# Swaps in a minibinder against a bacterial DUF4102 domain-containing protein

The starting design is an 83-residue minibinder that sits against strands and loops of a bacterial DUF4102 domain-containing protein, mainly through its own helices 3 and 4.

Target sequence: MSLTDPACKNAKPKEKPFKLADDKGLFLLVNPSGSKYFRLKYRFDGKEKMLALGVYPETSLKQARDKRSDAREKLAAGIDPGAVIKDKKLAKQITSENQNRLGDCRI

Starting sequence: SLFPYLRLISKEEYEKLYNKTYNFLREKRKQGIDITDELEYELYDSVLEIAKKNSPDLSKQEQIKVVAEAMYIAFDDFYLSDQ

On helix 3, binder Asp37, Glu40 and Asp45 form salt bridges with a basic patch comprising target Lys16, Lys19 and Arg39. On helix 4, binder Tyr72 rests on target Tyr37, Ala52 and Val55. All structures and binding effects are computed rather than measured, and may be mistaken. Each candidate is built from, and compared with, the template: the best design so far.

## p.Gln61Arg + p.Glu69Ser

Predicted affinity decreases sharply. In helix 4, binder Gln61 grazes target Ser33 and binder Glu69 grazes target Tyr37, while neither replacement holds a contact. Such faint interactions do not explain so large a drop.

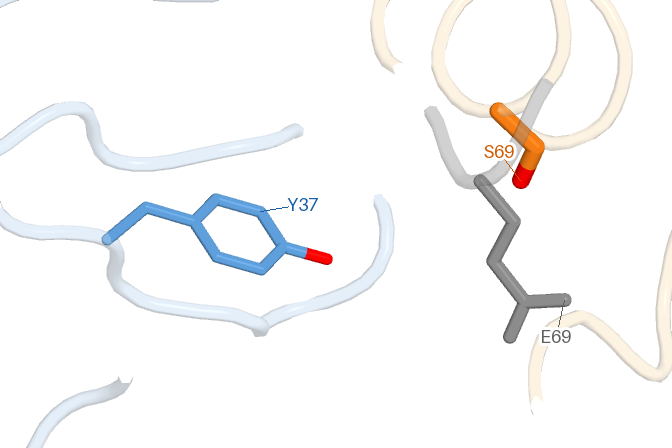
The p.Glu69Ser swap near target Tyr37, with the old side chain gray, the new one orange and the target blue. Here and below, any dashes link polar atoms that lie close in one sampled model; a bond that most other predictions lack is treated as absent in the text.

## p.Lys11Pro + p.Asp34Ser + p.Glu40Arg + p.Ala68Gly

This candidate is far inferior by the score and cannot be placed reliably on the target. It removes the acids that pair with target Arg43, Lys19 and Arg39. Charge repulsion at binder Arg40 or proline strain in helix 2 could also contribute.

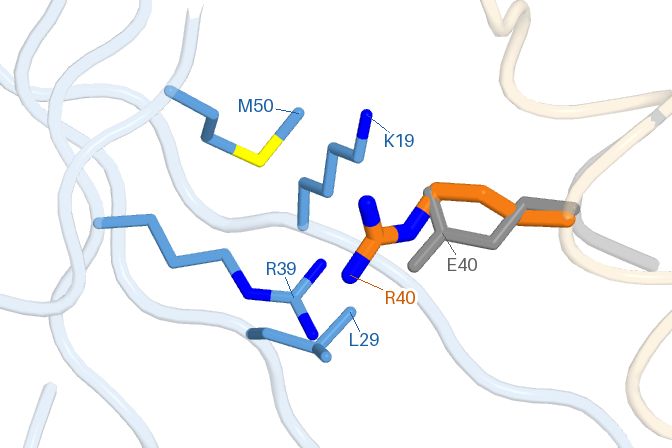
The p.Glu40Arg swap, laid onto the template's pose, with target Lys19, Leu29, Arg39 and Met50.

## p.Tyr79Asn + p.Leu80Arg

Predicted affinity is much lower. Late in helix 4, Asn79 hydrogen-bonds to the backbone of target Met50 but lacks the tyrosine's packing against target Lys49. Binder Arg80 only skims the target helix where leucine meets Gly82, Ile85 and Lys89. The binder shifts, and new contacts near its N-terminus apparently fail to compensate.

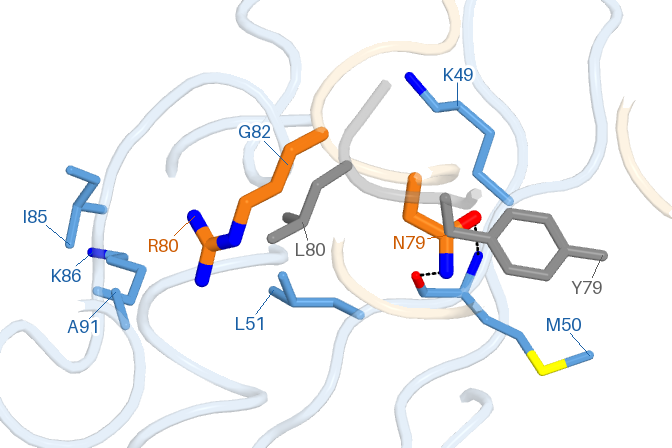
The p.Tyr79Asn + p.Leu80Arg swaps near target Lys49, Met50, Gly82 and Ile85.

## p.Glu40Asp + p.Ile64His + p.Lys65Arg + p.Asp82Asn

The candidate is inferior by the score. Binder positions 64, 65 and 82 keep their partners, but Asp40 loses the salt bridges to target Lys19 and Arg39, plausibly because it is shorter. The pose also moves, and binder Asp34 loses its bridge to target Arg43.

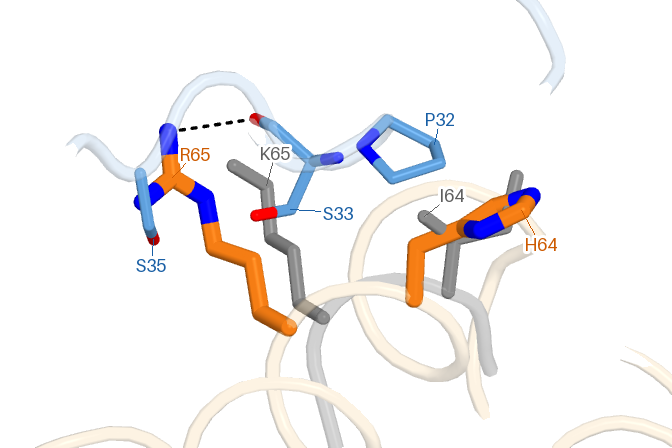
The p.Ile64His + p.Lys65Arg swaps beside target Pro32, Ser33 and Ser35.

## p.Ala68Gly + p.Tyr72Gln

Predicted affinity decreases greatly. Binder Gly68 scarcely reaches target Asn31. Binder Gln72 hydrogen-bonds to target Tyr37 but gives up the ring's contacts with target Ala52 and Val55. The binder repositions and its Phe75 and Asp76 also lose contacts, suggesting poorer packing along helix 4.

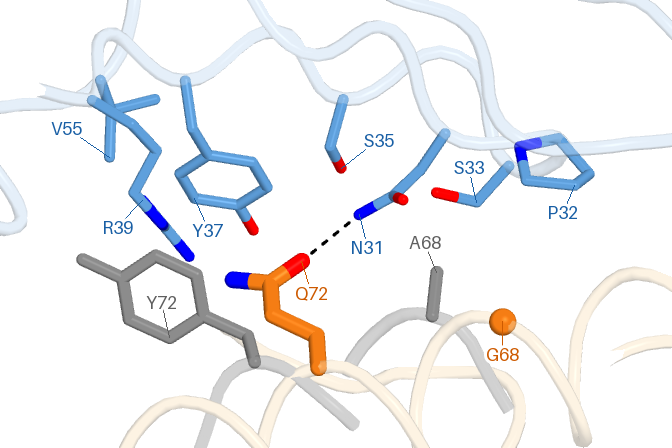
The p.Ala68Gly + p.Tyr72Gln swaps with target Asn31, Tyr37, Arg39 and Val55.

## p.Phe3His + p.Tyr41Asp

Predicted affinity increases, and this candidate becomes the template. On helix 3, Tyr41 lies against target Lys16 and Pro17; aspartate keeps the lysine contact and adds a salt bridge to it. Binder His3, at a previously unengaged loop position, just brushes target Tyr37. Charge pairing is a plausible cause, although neither swap is isolated and the pose shifts, bringing binder Tyr44 to target Glu15 and Lys16.

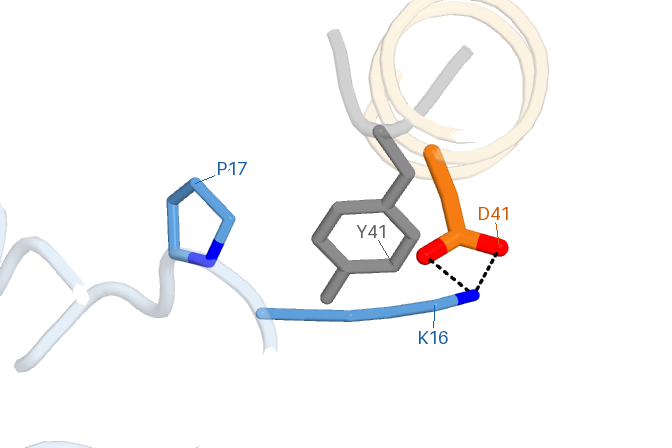
The p.Tyr41Asp swap beside target Lys16 and Pro17.

## p.Asp34Asn + p.Asp45Asn + p.Ile64Val + p.Lys65Asp

By the score, this candidate is far inferior. Neutral amides at binder positions 34 and 45 forfeit salt bridges to target Arg43 and Lys16, though a hydrogen bond to the lysine remains. Binder Val64 and Asp65 still touch target Pro32 and Ser33, respectively, so the lost charge pairs seem the likelier cause.

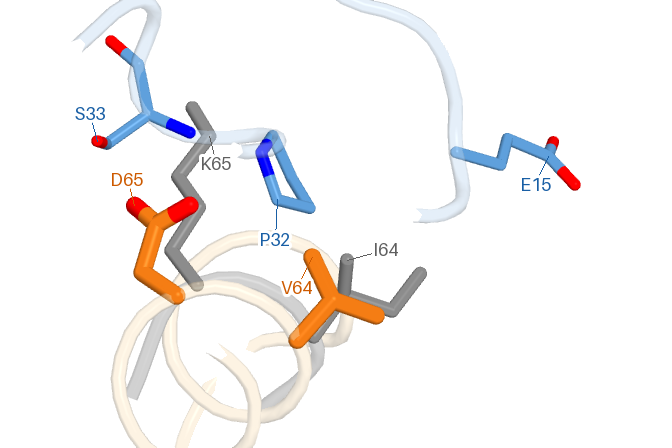
The p.Ile64Val + p.Lys65Asp swaps near target Glu15, Pro32 and Ser33.

## p.Asp45Ser + p.Tyr72Glu

Predicted affinity is far lower. Binder Ser45 loses the salt bridge to target Lys16. Binder Tyr72, which in this template rests on target Pro17 and Leu29, gives way to an acid that pairs with target Arg39. That new bridge apparently cannot offset the losses.

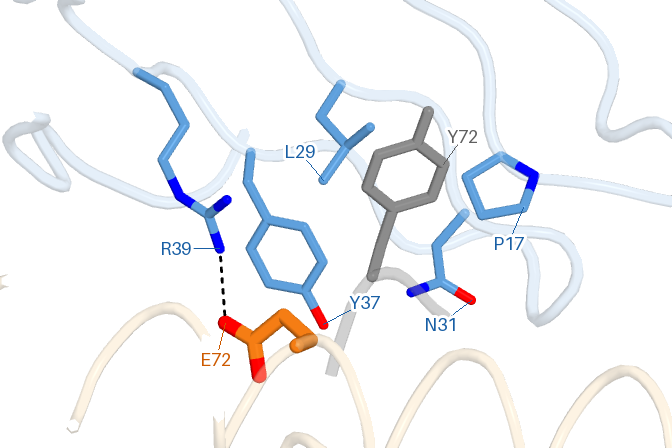
The p.Tyr72Glu swap among target Pro17, Leu29, Tyr37 and Arg39.

## p.Lys65Pro + p.Tyr79Arg + p.Leu80Glu + p.Gln83Asn

A large decrease in predicted affinity follows. The pose changes, binder Pro65 loses target Pro32, and binder Glu80 hardly meets target Lys86. Binder Arg79 retains packing with target Lys49 and Met50, but brings like charges together. Proline may also distort helix 4.

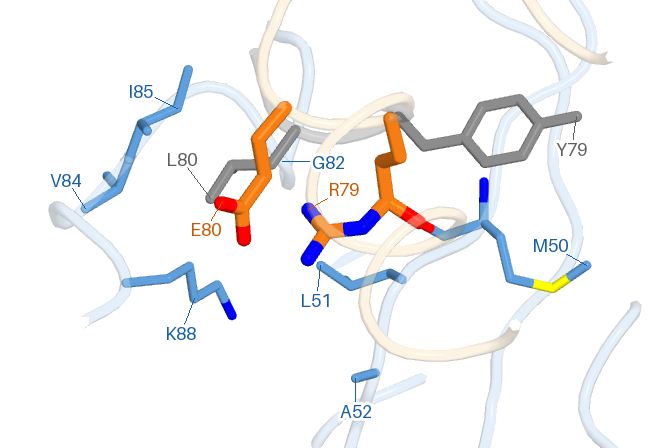
The p.Tyr79Arg + p.Leu80Glu swaps, with the old binder laid onto the new pose, near target Met50, Gly82 and Ile85.

## p.Asp34Ile + p.Asp45Ser

This pair is markedly inferior by the score. Ile34, in a binder loop, cannot form the salt bridge to target Arg43, and binder Ser45 lets go of target Lys16. No other contacts change, which suggests that at least one of these bridges matters greatly.

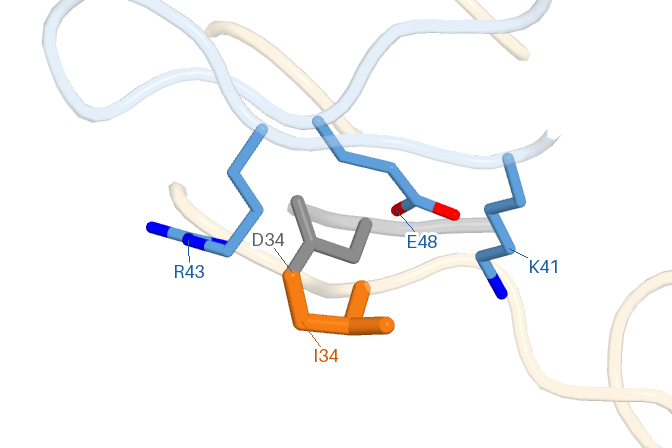
The p.Asp34Ile swap beside target Lys41, Arg43 and Glu48.

## p.Tyr44Arg + p.Asp76Glu

Predicted affinity is lower. Binder Arg44 keeps target Pro17 but loses target Glu15 and Lys16, while binder Glu76 trades a salt bridge with target Arg39 for contact with target Ala52. The bridges from binder Glu40 and Asp45 also disappear, perhaps because arginine disturbs the acidic face of helix 3.

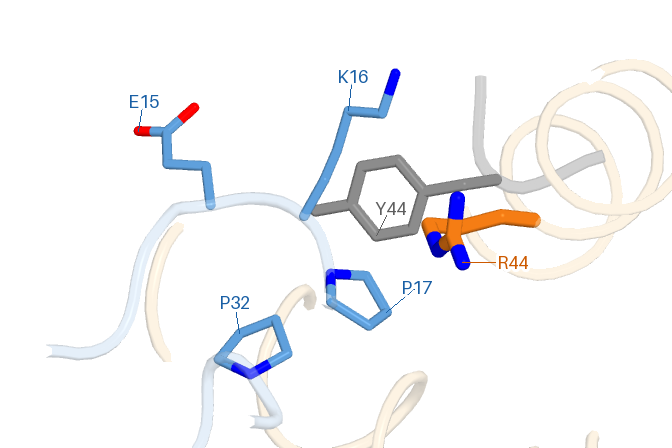
The p.Tyr44Arg swap with target Glu15, Lys16, Pro17 and Pro32.

## p.Leu80Glu + p.Ser81Thr

Predicted affinity is essentially unchanged, and the template stays. Binder Glu80 replaces leucine's packing against target Lys86 with a backbone hydrogen bond, and binder Thr81 sheds a marginal contact. Leucine therefore seems dispensable in this pose.

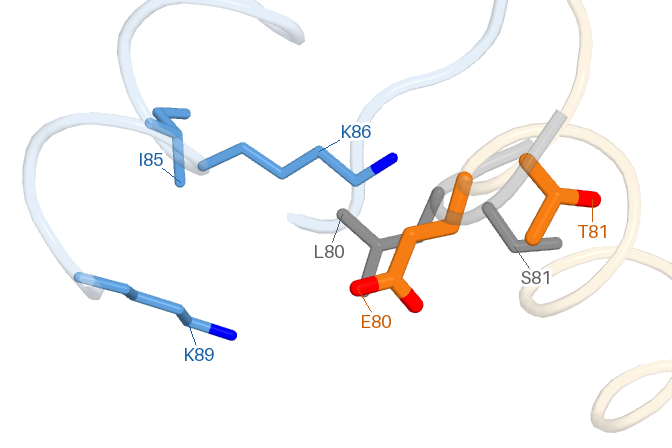
The p.Leu80Glu + p.Ser81Thr swaps near target Ile85, Lys86 and Lys89.

## p.Tyr44Trp + p.Gln83Ser

The candidate is comparable by the score and is not kept. Binder Trp44 loses the hydrogen bond to the target Glu15 backbone but covers target Lys16, Pro17 and Pro32. The binder's terminal Ser83 settles against target Gly82 and Ala83. Gains and losses may cancel.

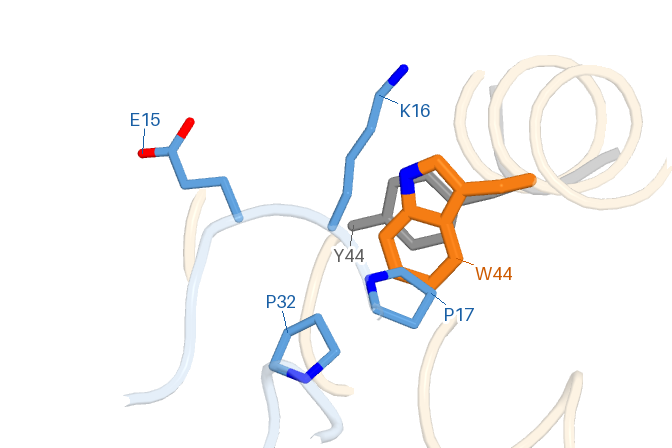
The p.Tyr44Trp swap against target Glu15, Lys16, Pro17 and Pro32.

## p.Lys65Val + p.Glu69Tyr + p.Tyr72Val + p.Ser81Glu

Predicted affinity stays about level, leaving the template in place. On helix 4, Val65 preserves packing with target Pro32 and Ser33, and binder Tyr69 remains peripheral. Binder Val72 meets target Tyr37 instead of Pro17 and Leu29, while binder Glu81 gains a salt bridge to target Lys86. A smaller nonpolar residue may suffice at 72, unless that bridge masks a cost.

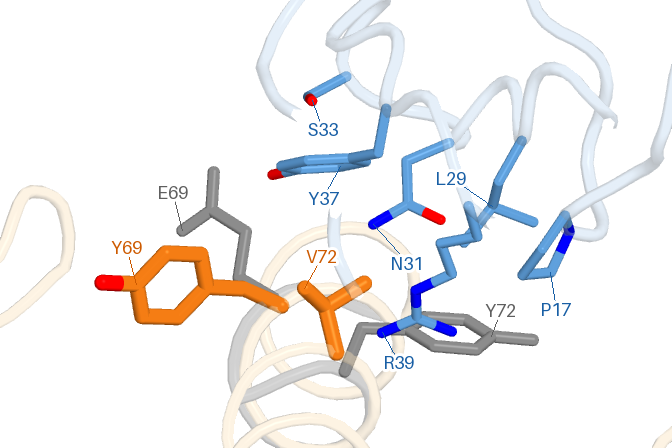
The p.Glu69Tyr + p.Tyr72Val swaps with target Pro17, Leu29, Asn31 and Tyr37.

## p.Asp41Glu + p.Tyr44Phe

By the score, this candidate roughly equals the template, which is retained. Binder Glu41 maintains the salt bridge to target Lys16. Binder Phe44 still lies on target Lys16 and Pro17 without bonding to target Glu15, suggesting that the ring matters more than the hydroxyl.

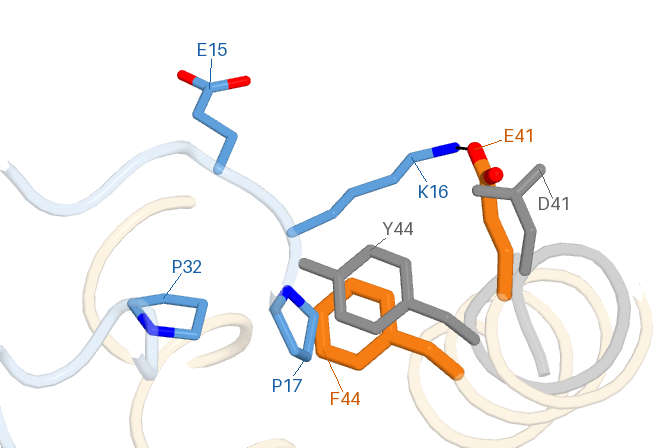
The p.Asp41Glu + p.Tyr44Phe swaps beside target Glu15, Lys16, Pro17 and Pro32.

## p.Arg29Lys + p.Lys65His + p.Ala68Ser + p.Glu69Asp

Predicted affinity decreases steeply. On helix 2, Lys29 lacks arginine's hydrogen bond to the backbone of target Glu48. On helix 4, His65 keeps its partners, Asp69 disengages and Ser68 loses target Asn31. Several modest losses may add up.

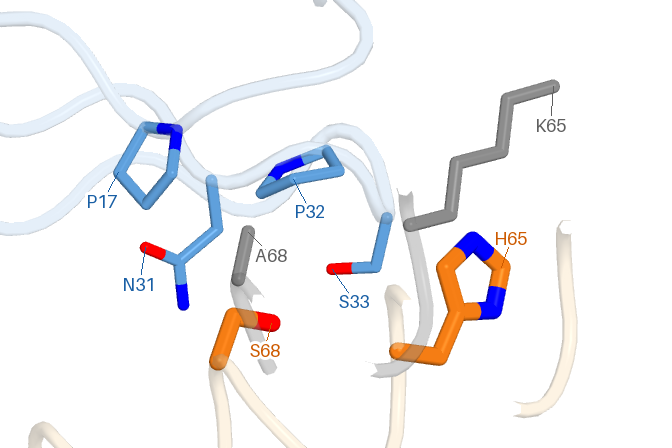
The p.Lys65His + p.Ala68Ser swaps near target Pro17, Asn31, Pro32 and Ser33.

## p.Lys16Ile + p.Tyr44Phe + p.Ile64Arg + p.Ala68Gly

Predicted affinity is higher, and all four swaps enter the template. Where binder Ile64 simply touches target Glu15 and Pro32, arginine forms a salt bridge with that glutamate and hydrogen-bonds to its backbone. Binder Phe44 spans target Lys16, Pro17 and Pro32, and binder Gly68 exchanges packing for a backbone hydrogen bond with target Asn31. Binder position 16 has no lasting contact before or after. The new charge pair is a plausible contributor, but it is not tested alone.

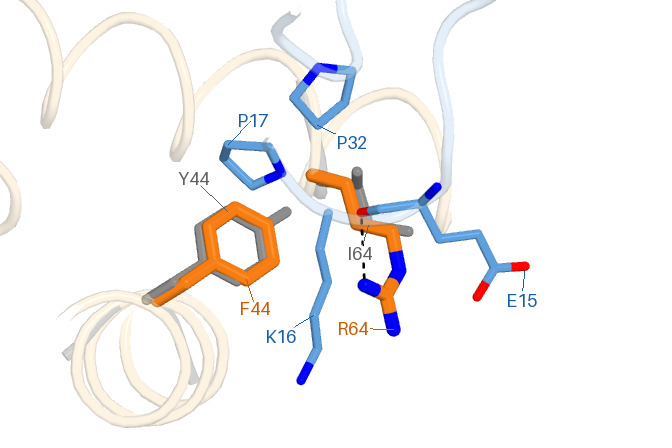
The p.Tyr44Phe + p.Ile64Arg swaps with target Glu15, Lys16, Pro17 and Pro32.

## p.Phe3His + p.Lys16Ile + p.Tyr41Asp + p.Tyr44Phe + p.Ile64Arg + p.Ala68Gly

The best design overall carries these six swaps. Its predicted affinity is far higher than that of the starting design, and its interface is modelled with confidence.

Final sequence: SLHPYLRLISKEEYEILYNKTYNFLREKRKQGIDITDELEDELFDSVLEIAKKNSPDLSKQEQRKVVGEAMYIAFDDFYLSDQ

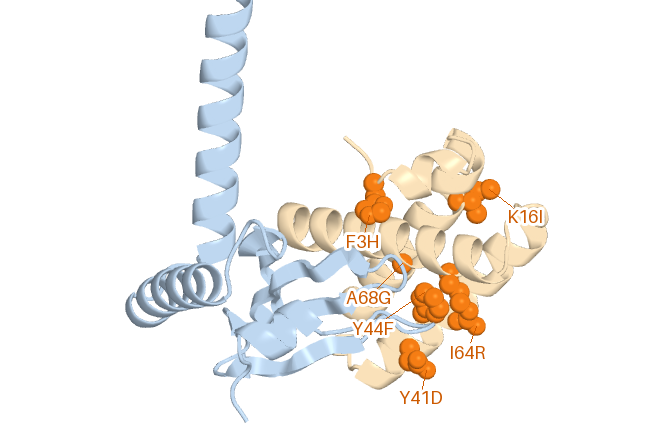
The whole final complex, with the target pale blue, the binder pale orange and the side chains that differ from the start as orange spheres.

The predictions favor an acidic binder face opposite the target's basic residues. Binder Asp34 pairs with target Arg43, binder Asp37 and Glu40 with target Lys19, and binder Asp41 and Asp45 with target Lys16; glutamate also appears acceptable at 41. Arginine suits binder position 64, opposite target Glu15, and position 29, where it reaches the target Glu48 backbone.

For packing, they favor an aromatic ring at binder position 44 over target Lys16 and Pro17, tyrosine or possibly valine at 72 against target Tyr37, and tyrosine at 79 against target Lys49 and Met50. Glycine at binder position 68 occurs in both superior and inferior candidates, so its own effect is unresolved.

The changes to avoid are neutralizing binder Asp34 or Asp45, shortening Glu40 or reversing its charge, placing arginine at 44, and replacing Tyr72 or Tyr79 with polar, nonaromatic side chains. Because every candidate combines swaps, each of these preferences remains an inference.